# Mutating a nanobody against an archaeal DUF3368 domain-containing protein

The target is a DUF3368 domain-containing protein from Archaea: MQVLPDSSTIISLAKTGSLHLLKKTFAEVWITEEVEREVTFWNFSEVKEVKRSIGKWIKTLKVKTMNYREFDGLGPGEKSILSYGKGKNGVLLILDEIEARAVAESERISYTGTIGLIVFAHETRKVSKEEAIDIIKKLARSDFRMTVELYDWALERLK

The starting binder is a nanobody, numbered sequentially along its chain: EVQLVESGGGLVQAGGSLRLSCAASGRNLGLYLIGWFRQAPGKERTFVARIRLSNGRTYYADSVKGRFTISRDNAKNTVYLQMNSLKPEDTAIYYCAAINEFLIVNRYEYWGQGTQVTVSS

Structure prediction before any mutation:
């Protein structure tokens, strides 16, 4: 399964020291050139790990971003991964932004969110229960948007 | 962990209306998409409509746009499918299904038992 995380997923995992979750969970981790530009734009220390991983276990795709009307209002990174995923099997997008998720849903592109990624990693035995819970708790203490309901659900799911 | 119970199916003449209900129970229902699917005899189950319980956003299959309306009553944990201008081709077993929107969303996890809708000409 080929996974294409959005920029916010990569940054959130990097800021919590959890970027390797992607490497542990998926055989193929790809980003579009647009996502690469977005994640490397910032000069935070956490971005250094992302930059070191690009060209090693994170591969970059050239994608012709399509200007579908359904994509109006989305960022360039989101448009690029949605353009790639449209009409393809074996692709999983990681999207947390509500409008981008709605487009993936309407186009029947497989997608999950950052919390769903962590749950999937544990349920497929790529990370331990303790590791998954630790990442979720770190995200909850970060600027990652997570409701109490989502936090509670994730902890219950991981029991 | 989530349980879904459909009701409201029945026999109706073409051009008529029918309202289906999906009563949901479980924890953290606000994290879920609730959808309606239908299966005609000998056919695969197909998507009809869905609603995000957190904000009420809806999505419809092209075949039902303008005729069907999905809605929610959060106080009762119930999702409704109002079906207007019914046609014989709408005849099917209608299923309610749920998925946590933060999982891999093309795989609904919880399914009701189904309710029969029959549209006579």
């Amino acid at each position: 399964m080929q996974v294409l995380p959005d920029s916010s997923t990569i940054i959130s995992l990097a800021k919590t020291g959890s970027l390797h979750l992607l490497k542990k969970t998926f055989a193929e981790v790809w980003i579009t050139e647009e996502v690469e530009r977005e994640v490397t734009f910032w000069n935070f220390s956490e971005v250094k790990e992302v930059k070191r991983s690009i060209g090693k276990w994170i591969k970059t795709l050239k994608v012709k971003t399509m200007n579908y009307r359904e994509f109006d209002g989305l960022g360039p990174g989101e448009k690029s991964i949605l353009s790639y995923g449209k009409g393809k099997n074996g692709v999983l997008l990681i999207l947390d932004e509500i409008e981008a998720r709605a487009v993936a849903e309407s186009e029947r592109i497989s997608y999950t969110g950052t919390i769903g990624l962590i749950v999937f990693a544990h349920e497929t035995r790529k990370v331990s229960k303790e590791e998954a819970i630790d990442i979720i708790k770190k995200l909850a203490r970060s600027d990652f948007r997570m409701t109490v309901e989502l936090y509670d659900w994730a902890l219950e799911r991981l029991k | 962990e989530v349980q879904l119970v459909e009701s409201g199916g029945g026999l109706v003449q073409a051009g008529g209306s029918l309202r289906l209900s999906c009563a949901a129970s479980g924890r953290n229902l606000g994290l879920y998409l609730i959808g309606w699917f239908r299966q005609a005899p000998g056919k695969e189950r197909t998507f009809v409509a869905r609603i995000r319980l957190s904000n009420g956003r809806t999505y419809y299959a092209d075949s039902v746009k303008g005729r069907f309306t999905i809605s929610r009553d959060n106080a009762k944990n119930t999702v409704y499918l109002q079906m207007n201008s019914l046609k014989p081709e709408d005849t099917a077993i209608y299923y309610c299904a749920a998925i946590n929107e933060f999982l891999i969303v093309n795989r609904y996890e919880y399914w009701g038992q189904g309710t029969q809708v029959t549209v006579s000409s």

All structures and binding effects described here are computed predictions, not measurements.

1. Would R57S with N100Q be a gain or a loss for binding? The binder's R57, in CDR2, forms a salt bridge with target E99 and rests on A102, while N100, in CDR3, lies against target W153. The prediction is a large loss. The candidate has no reliable docked position, so the starting design remains the baseline. Serine cannot replace arginine's charge or reach, but either mutation could be responsible.

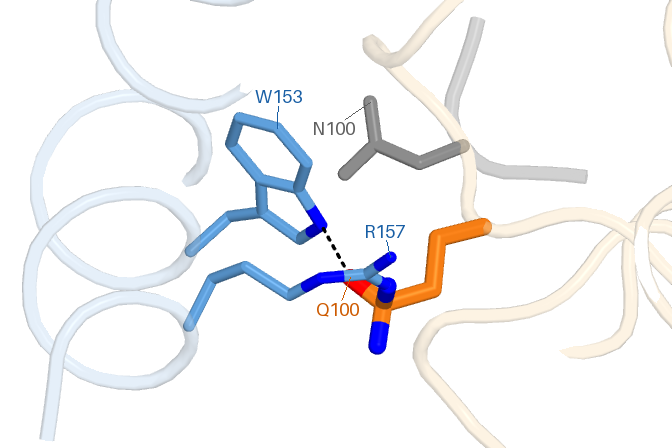
N100Q beside target W153 and R157, with the old side chain in gray, the new one in orange and target residues in blue. In every panel, a dashed line is a polar contact in that particular model; the text counts only contacts that most of the models share.

2. How would R27Y and Y32R, both in CDR1, change the interaction? The binder's R27 pairs with the target's acidic D152 and E156, and Y32 hydrogen-bonds to target W153. They are predicted to weaken it greatly. No convincing complex emerges, and the pair is dropped. Removing the salt bridges or the tyrosine's hydrogen bond could each plausibly loosen this loop's hold.

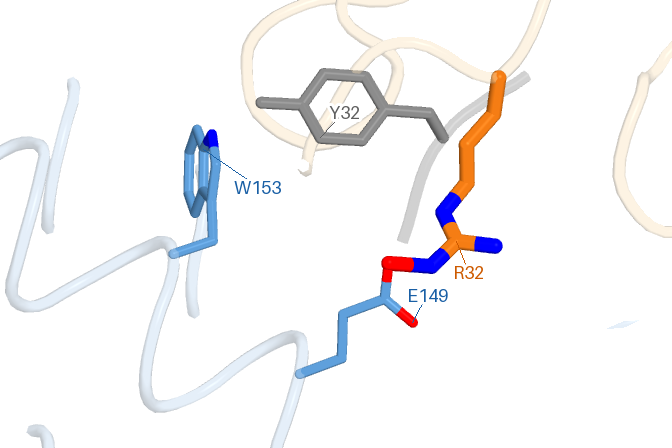
Y32R with target E149 and W153.

3. What's the likely effect of L31A with Y32F? In CDR1, L31 nestles against target E149, L150 and W153, and Y32 has its hydrogen bond to W153. Likely a loss in binding. The binder's placement becomes uncertain, and the baseline stands. Alanine offers less nonpolar surface and phenylalanine lacks the hydroxyl, though their effects cannot be separated here.

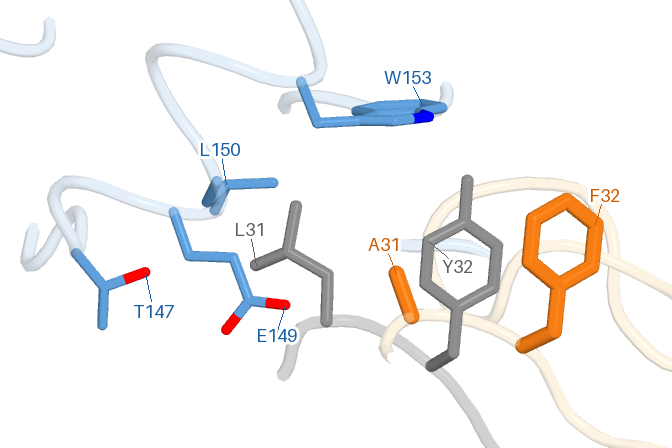
L31A and Y32F near target E149, L150 and W153.

4. What does combining Y32W and F102L do to affinity? Y32 bonds to target W153, while F102, in CDR3, presses on target R101 and L150 and hydrogen-bonds through its backbone to T112, G113 and G116. It lowers predicted affinity sharply. With no trustworthy pose, the candidate is set aside. Tryptophan may be too bulky, or leucine may fill the phenyl ring's space poorly.

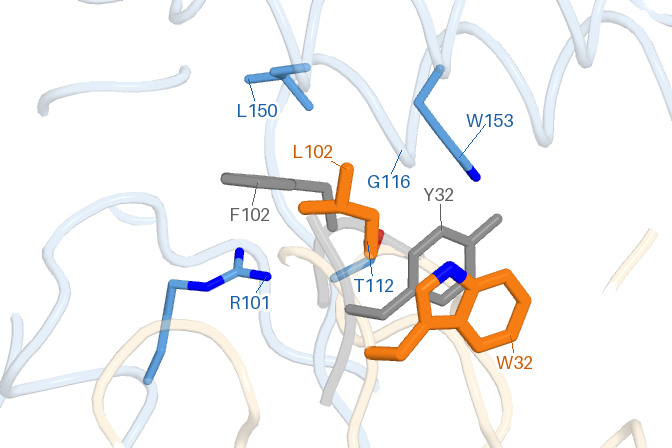
F102L and Y32W among target R101, T112, L150 and W153.

5. Does V105F represent an improvement in binding? The binder's V105, in CDR3, sits against Y111 in a target loop, and their backbones share a hydrogen bond. Yes, a predicted improvement, and it becomes the baseline. Phenylalanine offers more surface for packing, yet in this model it only grazes Y111, so the contacts do not explain the gain.

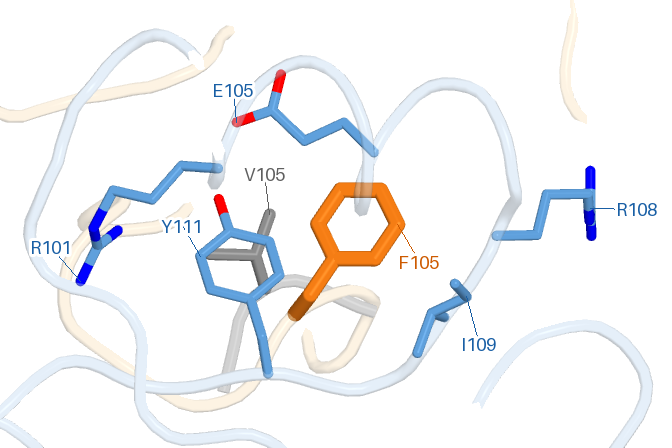
V105F beside target E105, R108, I109 and Y111.

6. Does F105Y disrupt association with the target? The binder's F105 has just that light contact with target Y111. Yes, association is predicted to suffer, so phenylalanine stays. The tyrosine lies against target M1 and L92 instead. Its added hydroxyl may push the ring into a different position, with no hydrogen bond to pay for burying a polar group.

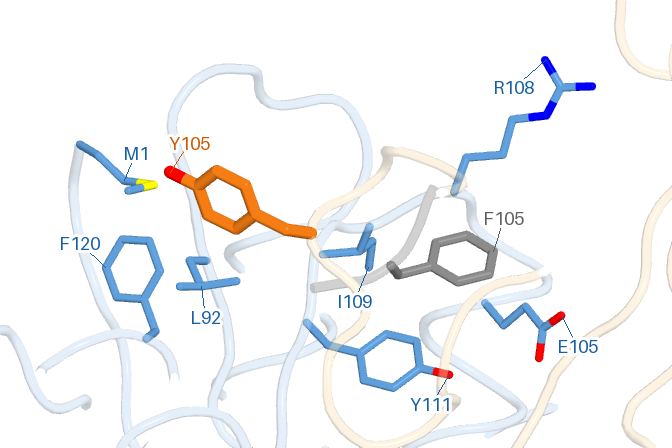
F105Y with target M1, L92 and Y111.

7. Would L31P with L103Y be a gain or a loss? L31 contacts target E149, L150 and W153, and L103, in CDR3, rests on target G116 and W153. A predicted gain, and both mutations are carried forward. Y103 fits against the target's helical V119, F120, W153 and R157, with hydrogen bonds to E123 and, through its own backbone, T112. P31 only brushes target E149, and binder R27 and N28 lose their bonds to D152, while binder F102 picks up E149 and W153. Tyrosine seems well suited to a nonpolar patch with an acidic rim, although proline may share the credit.

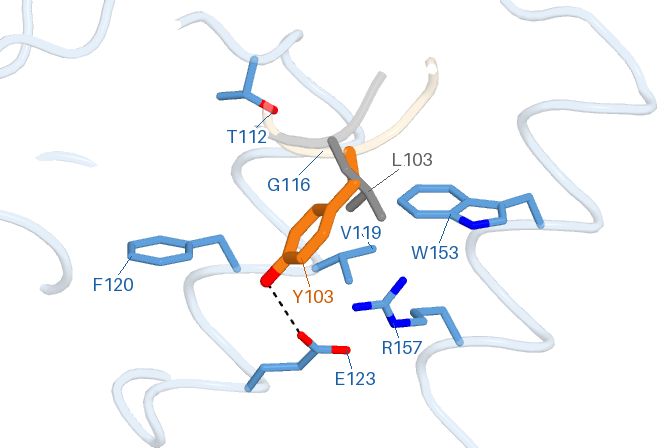
L103Y among target V119, F120, E123, W153 and R157.

8. How would Y103H change the interaction? The binder's Y103 spans the target patch from V119 and F120 to W153 and R157, and bonds to E123. It is expected to weaken it severely. The model finds no dependable binding position, and tyrosine is retained. Histidine's smaller, more polar ring probably covers the patch poorly and falls short of E123.

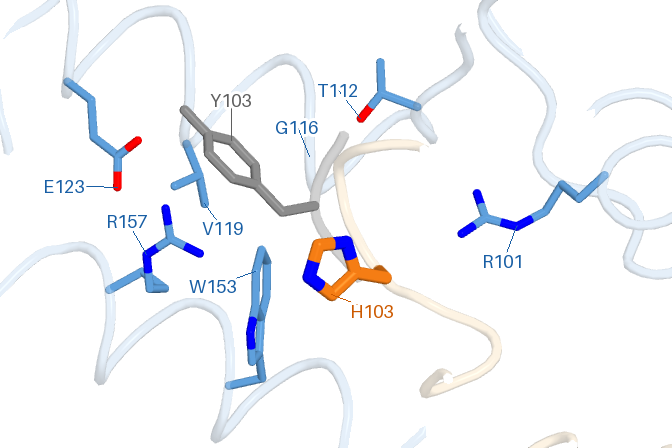
Y103H near target V119, E123, W153 and R157.

9. What's the likely effect of N28E with I104F? N28, in CDR1, skims target E149, and I104, in CDR3, leans on target F120. Likely a large loss in binding, leaving the baseline unchanged. E28 makes no lasting contact, while F104 touches target L92 and T112 as well as F120. Extra contact need not mean better fit: the ring may crowd this site, or glutamate may be repelled by the acidic target surface nearby.

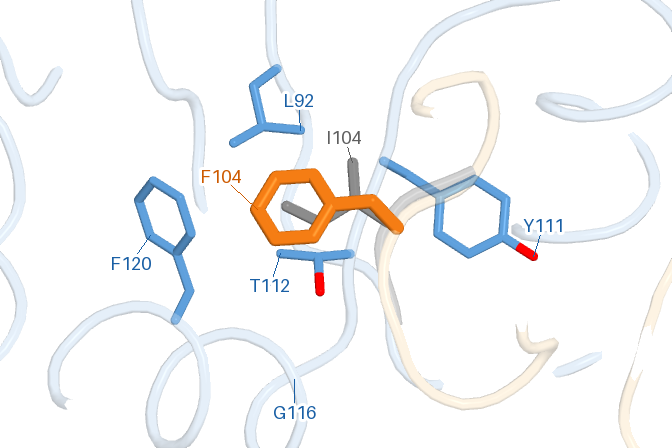
I104F with target L92, T112 and F120.

10. What does pairing P31V with Y103R do to affinity? P31 lightly touches target E149, while Y103 covers the patch around target F120 and W153 and bonds to E123. Predicted affinity falls steeply. The complex cannot be modelled with confidence, and neither mutation is kept. Arginine could in principle pair with target E123, but it would replace a flat ring with a flexible, charged chain near target R157. Valine's part is unknown.

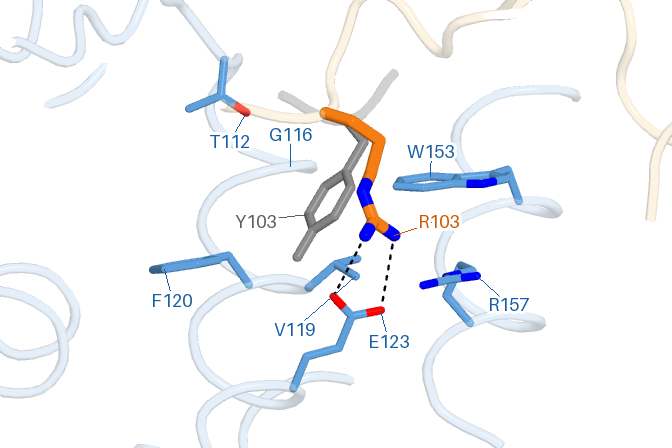
Y103R among target F120, E123, W153 and R157.

11. Does N100V with I104L represent an improvement? These CDR3 residues rest on target W153 and F120, respectively. No, a large predicted regression, and the baseline holds. V100 still meets W153, and L104 reaches target L92, T112 and F120. However, the backbone bond to target T112 passes from binder Y103 to F102, and F102 leaves target E149. The changed side-chain branching may reseat the loop less favorably.

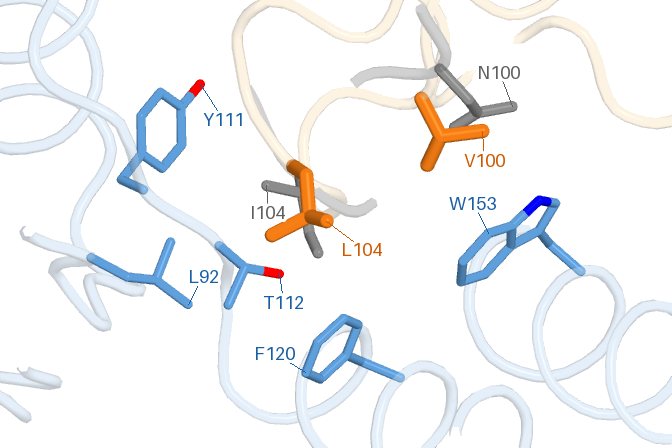
I104L and N100V with target L92, T112, F120 and W153.

12. Does R107Y disrupt association? The binder's R107, in CDR3, makes only glancing contact with target F120. No, predicted association is essentially unaffected, and the baseline keeps arginine. Y107 has no persistent target contact, though neighboring binder N106 gains a hydrogen bond to target S110. This position probably lies too far toward the edge to matter much.

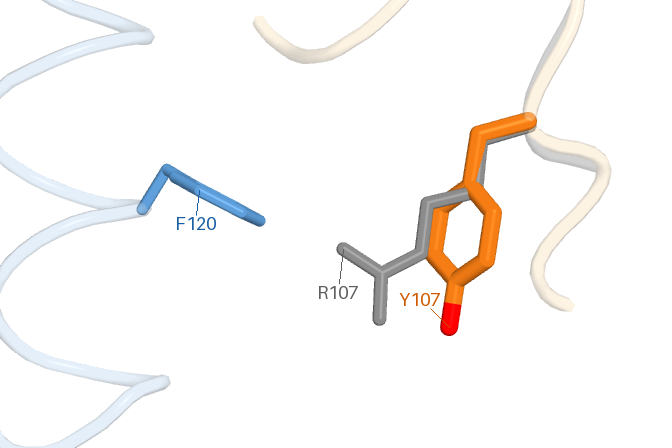
R107Y near target F120.

13. Would E109D be a gain or a loss? The binder's E109, in CDR3, forms a salt bridge with target R157 but also sits close to the like-charged target E123. A predicted loss, so glutamate stays. Aspartate keeps the bridge and avoids E123, so the contacts alone do not account for the result. The shorter side chain may reach R157 with poorer geometry.

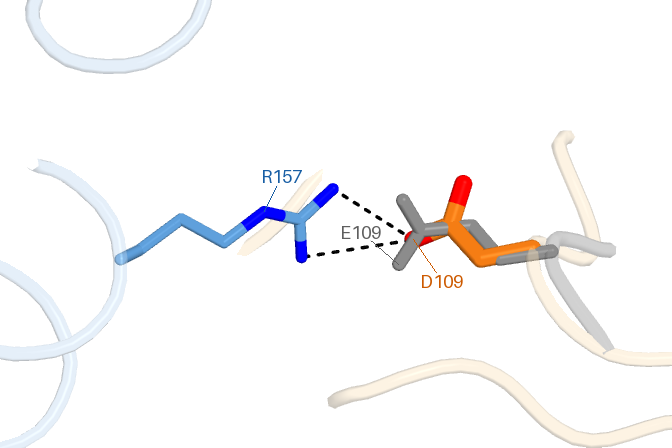
E109D beside target R157.

14. How would R52L and Y59L, both in CDR2, change the interaction? R52 forms a salt bridge with target E105, while Y59 lies on target S106 and R108 and hydrogen-bonds to the S106 backbone. They are predicted to weaken it substantially, and are discarded. L52 loses steady contact and L59 settles against target E105. Binder R50 takes over the salt bridge, evidently without making up the loss. Leucines probably suit this polar surface poorly because their side chains cannot hydrogen-bond.

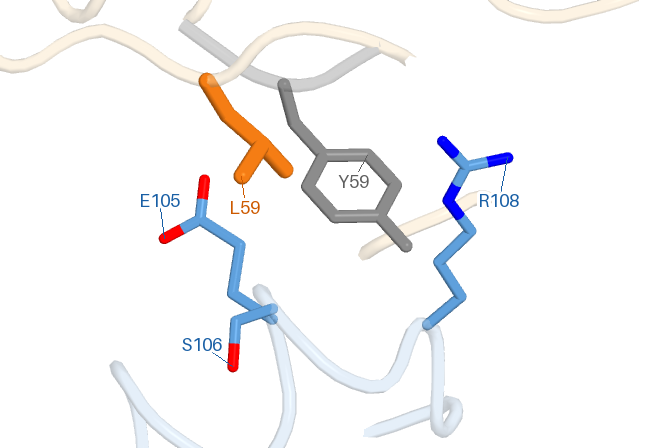
Y59L with target E105, S106 and R108.

15. What's the likely effect of L33F with I99V? L33, in CDR1, scarcely reaches target E105, and I99, in CDR3, has no regular target contact. Likely a gain in binding, and this pair forms the new baseline. F33 now rests against target E105, and binder F105 adds contact with target I109. The larger ring may fill a gap beside the glutamate. V99 stays off the target, but could help indirectly by changing how CDR3 sits.

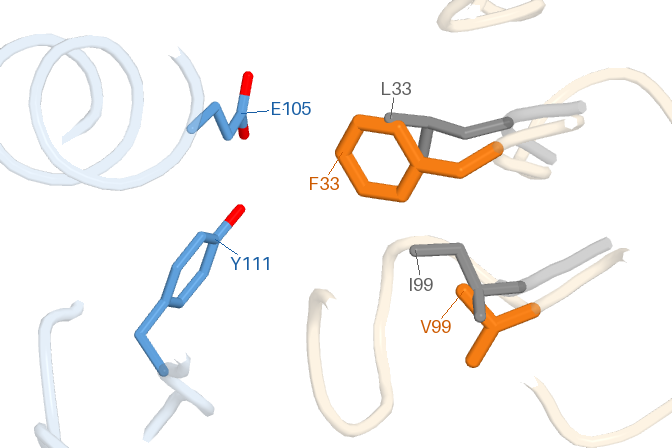
L33F and I99V with target E105 and Y111.

16. What does reverting F105V do to affinity? In this baseline, binder F105 contacts target E105, R108, I109 and Y111, and shares a backbone hydrogen bond with Y111. It lowers predicted affinity considerably, so F105 remains. Valine preserves both interactions with Y111 but loses the rest. This suggests that the ring earns its place by bridging a target helix and the adjoining loop.

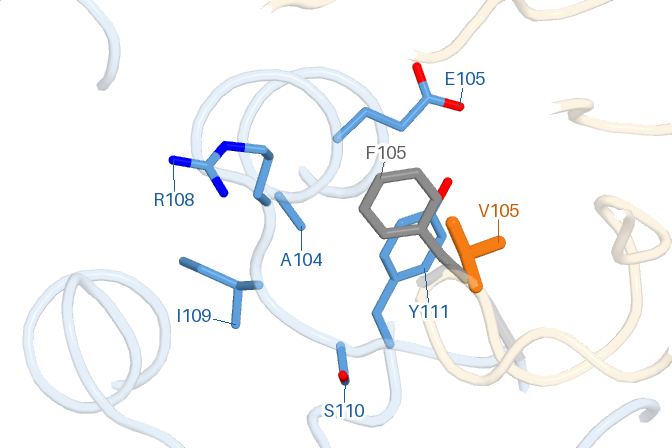
F105V among target E105, R108, I109 and Y111.

17. Do the reversions F33L and Y103L together represent an improvement? F33 rests on target E105, and Y103 covers target V119, F120, W153 and R157 while bonding to E123. No, a large predicted regression, and both rings are retained. L33 loses steady contact. L103 keeps the nonpolar neighbors and the backbone bond to target T112, but misses E123 and R157. Reduced reach at either position could explain the drop.

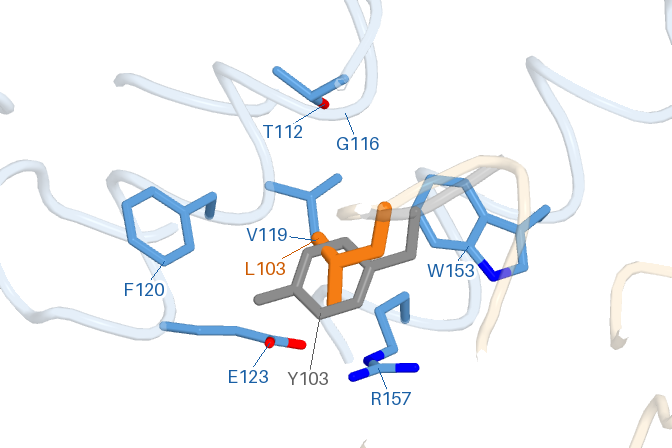
Y103L with target V119, F120, E123, W153 and R157.

18. Does F33Y with Y103F disrupt association? This adds a hydroxyl to the ring lying on target E105 and removes the one bonded to target E123. Yes, predicted association weakens, and the baseline stands. Y33 gains a hydrogen bond to E105, while F103 keeps tyrosine's packing but loses the bond to E123. The lost bond may be worth more than the new one, though the pair does not isolate either effect.

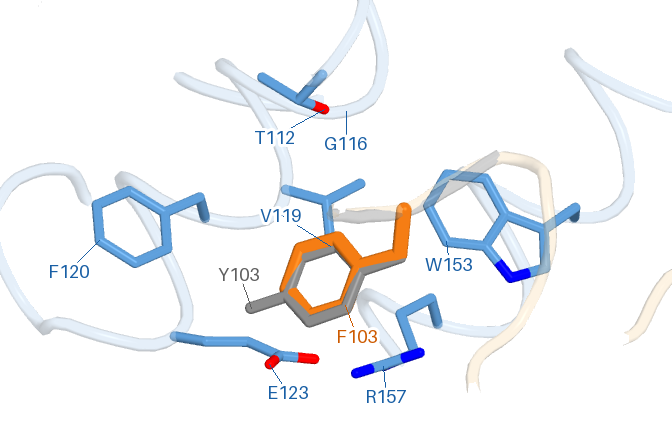
Y103F among target V119, F120, E123, W153 and R157.

The best design is candidate 15, which carries L31P, L33F, I99V, L103Y and V105F. Its interface is modelled with confidence, and it is predicted to bind far better than the starting nanobody.

Its sequence is: EVQLVESGGGLVQAGGSLRLSCAASGRNLGPYFIGWFRQAPGKERTFVARIRLSNGRTYYADSVKGRFTISRDNAKNTVYLQMNSLKPEDTAIYYCAAVNEFYIFNRYEYWGQGTQVTVSS

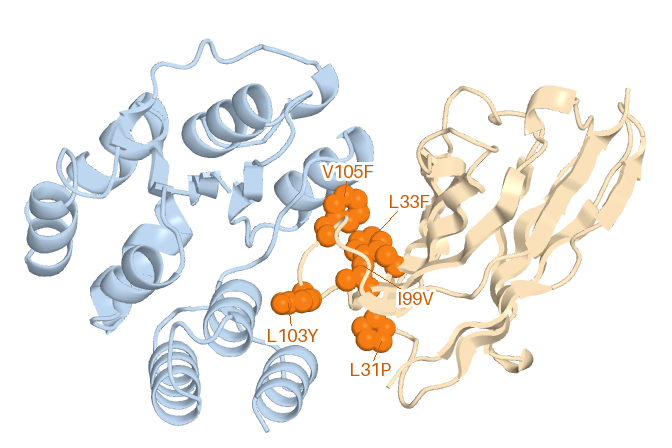
The whole final complex, with the target in pale blue, the binder in pale orange and side chains that differ from the start as orange spheres.

For this target, the predictions favor an aromatic CDR3 with well-placed polar groups. The clearest evidence is at binder position 105, where phenylalanine beats both valine and tyrosine and lies across target E105, R108, I109 and Y111. Position 103 favors tyrosine, whose ring covers target V119, F120 and W153 while its hydroxyl reaches E123. Binder F102 and N100 also contact target W153, and I104 meets F120. These are best left alone, although their replacements were only tried in pairs.

Around that core, the predictions favor a full-length glutamate at binder 109 to pair with target R157. Near target E105 and S106, the preferred set is binder F33 for packing, R52 for charge and Y59 for its ring and hydroxyl, again on evidence from paired mutations. Binder 107 appears tolerant, at least of tyrosine.

The models argue against shrinking the key rings, putting histidine or arginine at binder 103, and replacing CDR2's polar contacts with leucines. Even a single added hydroxyl or a slightly shorter side chain can cost predicted binding, and touching more target residues does not guarantee a gain.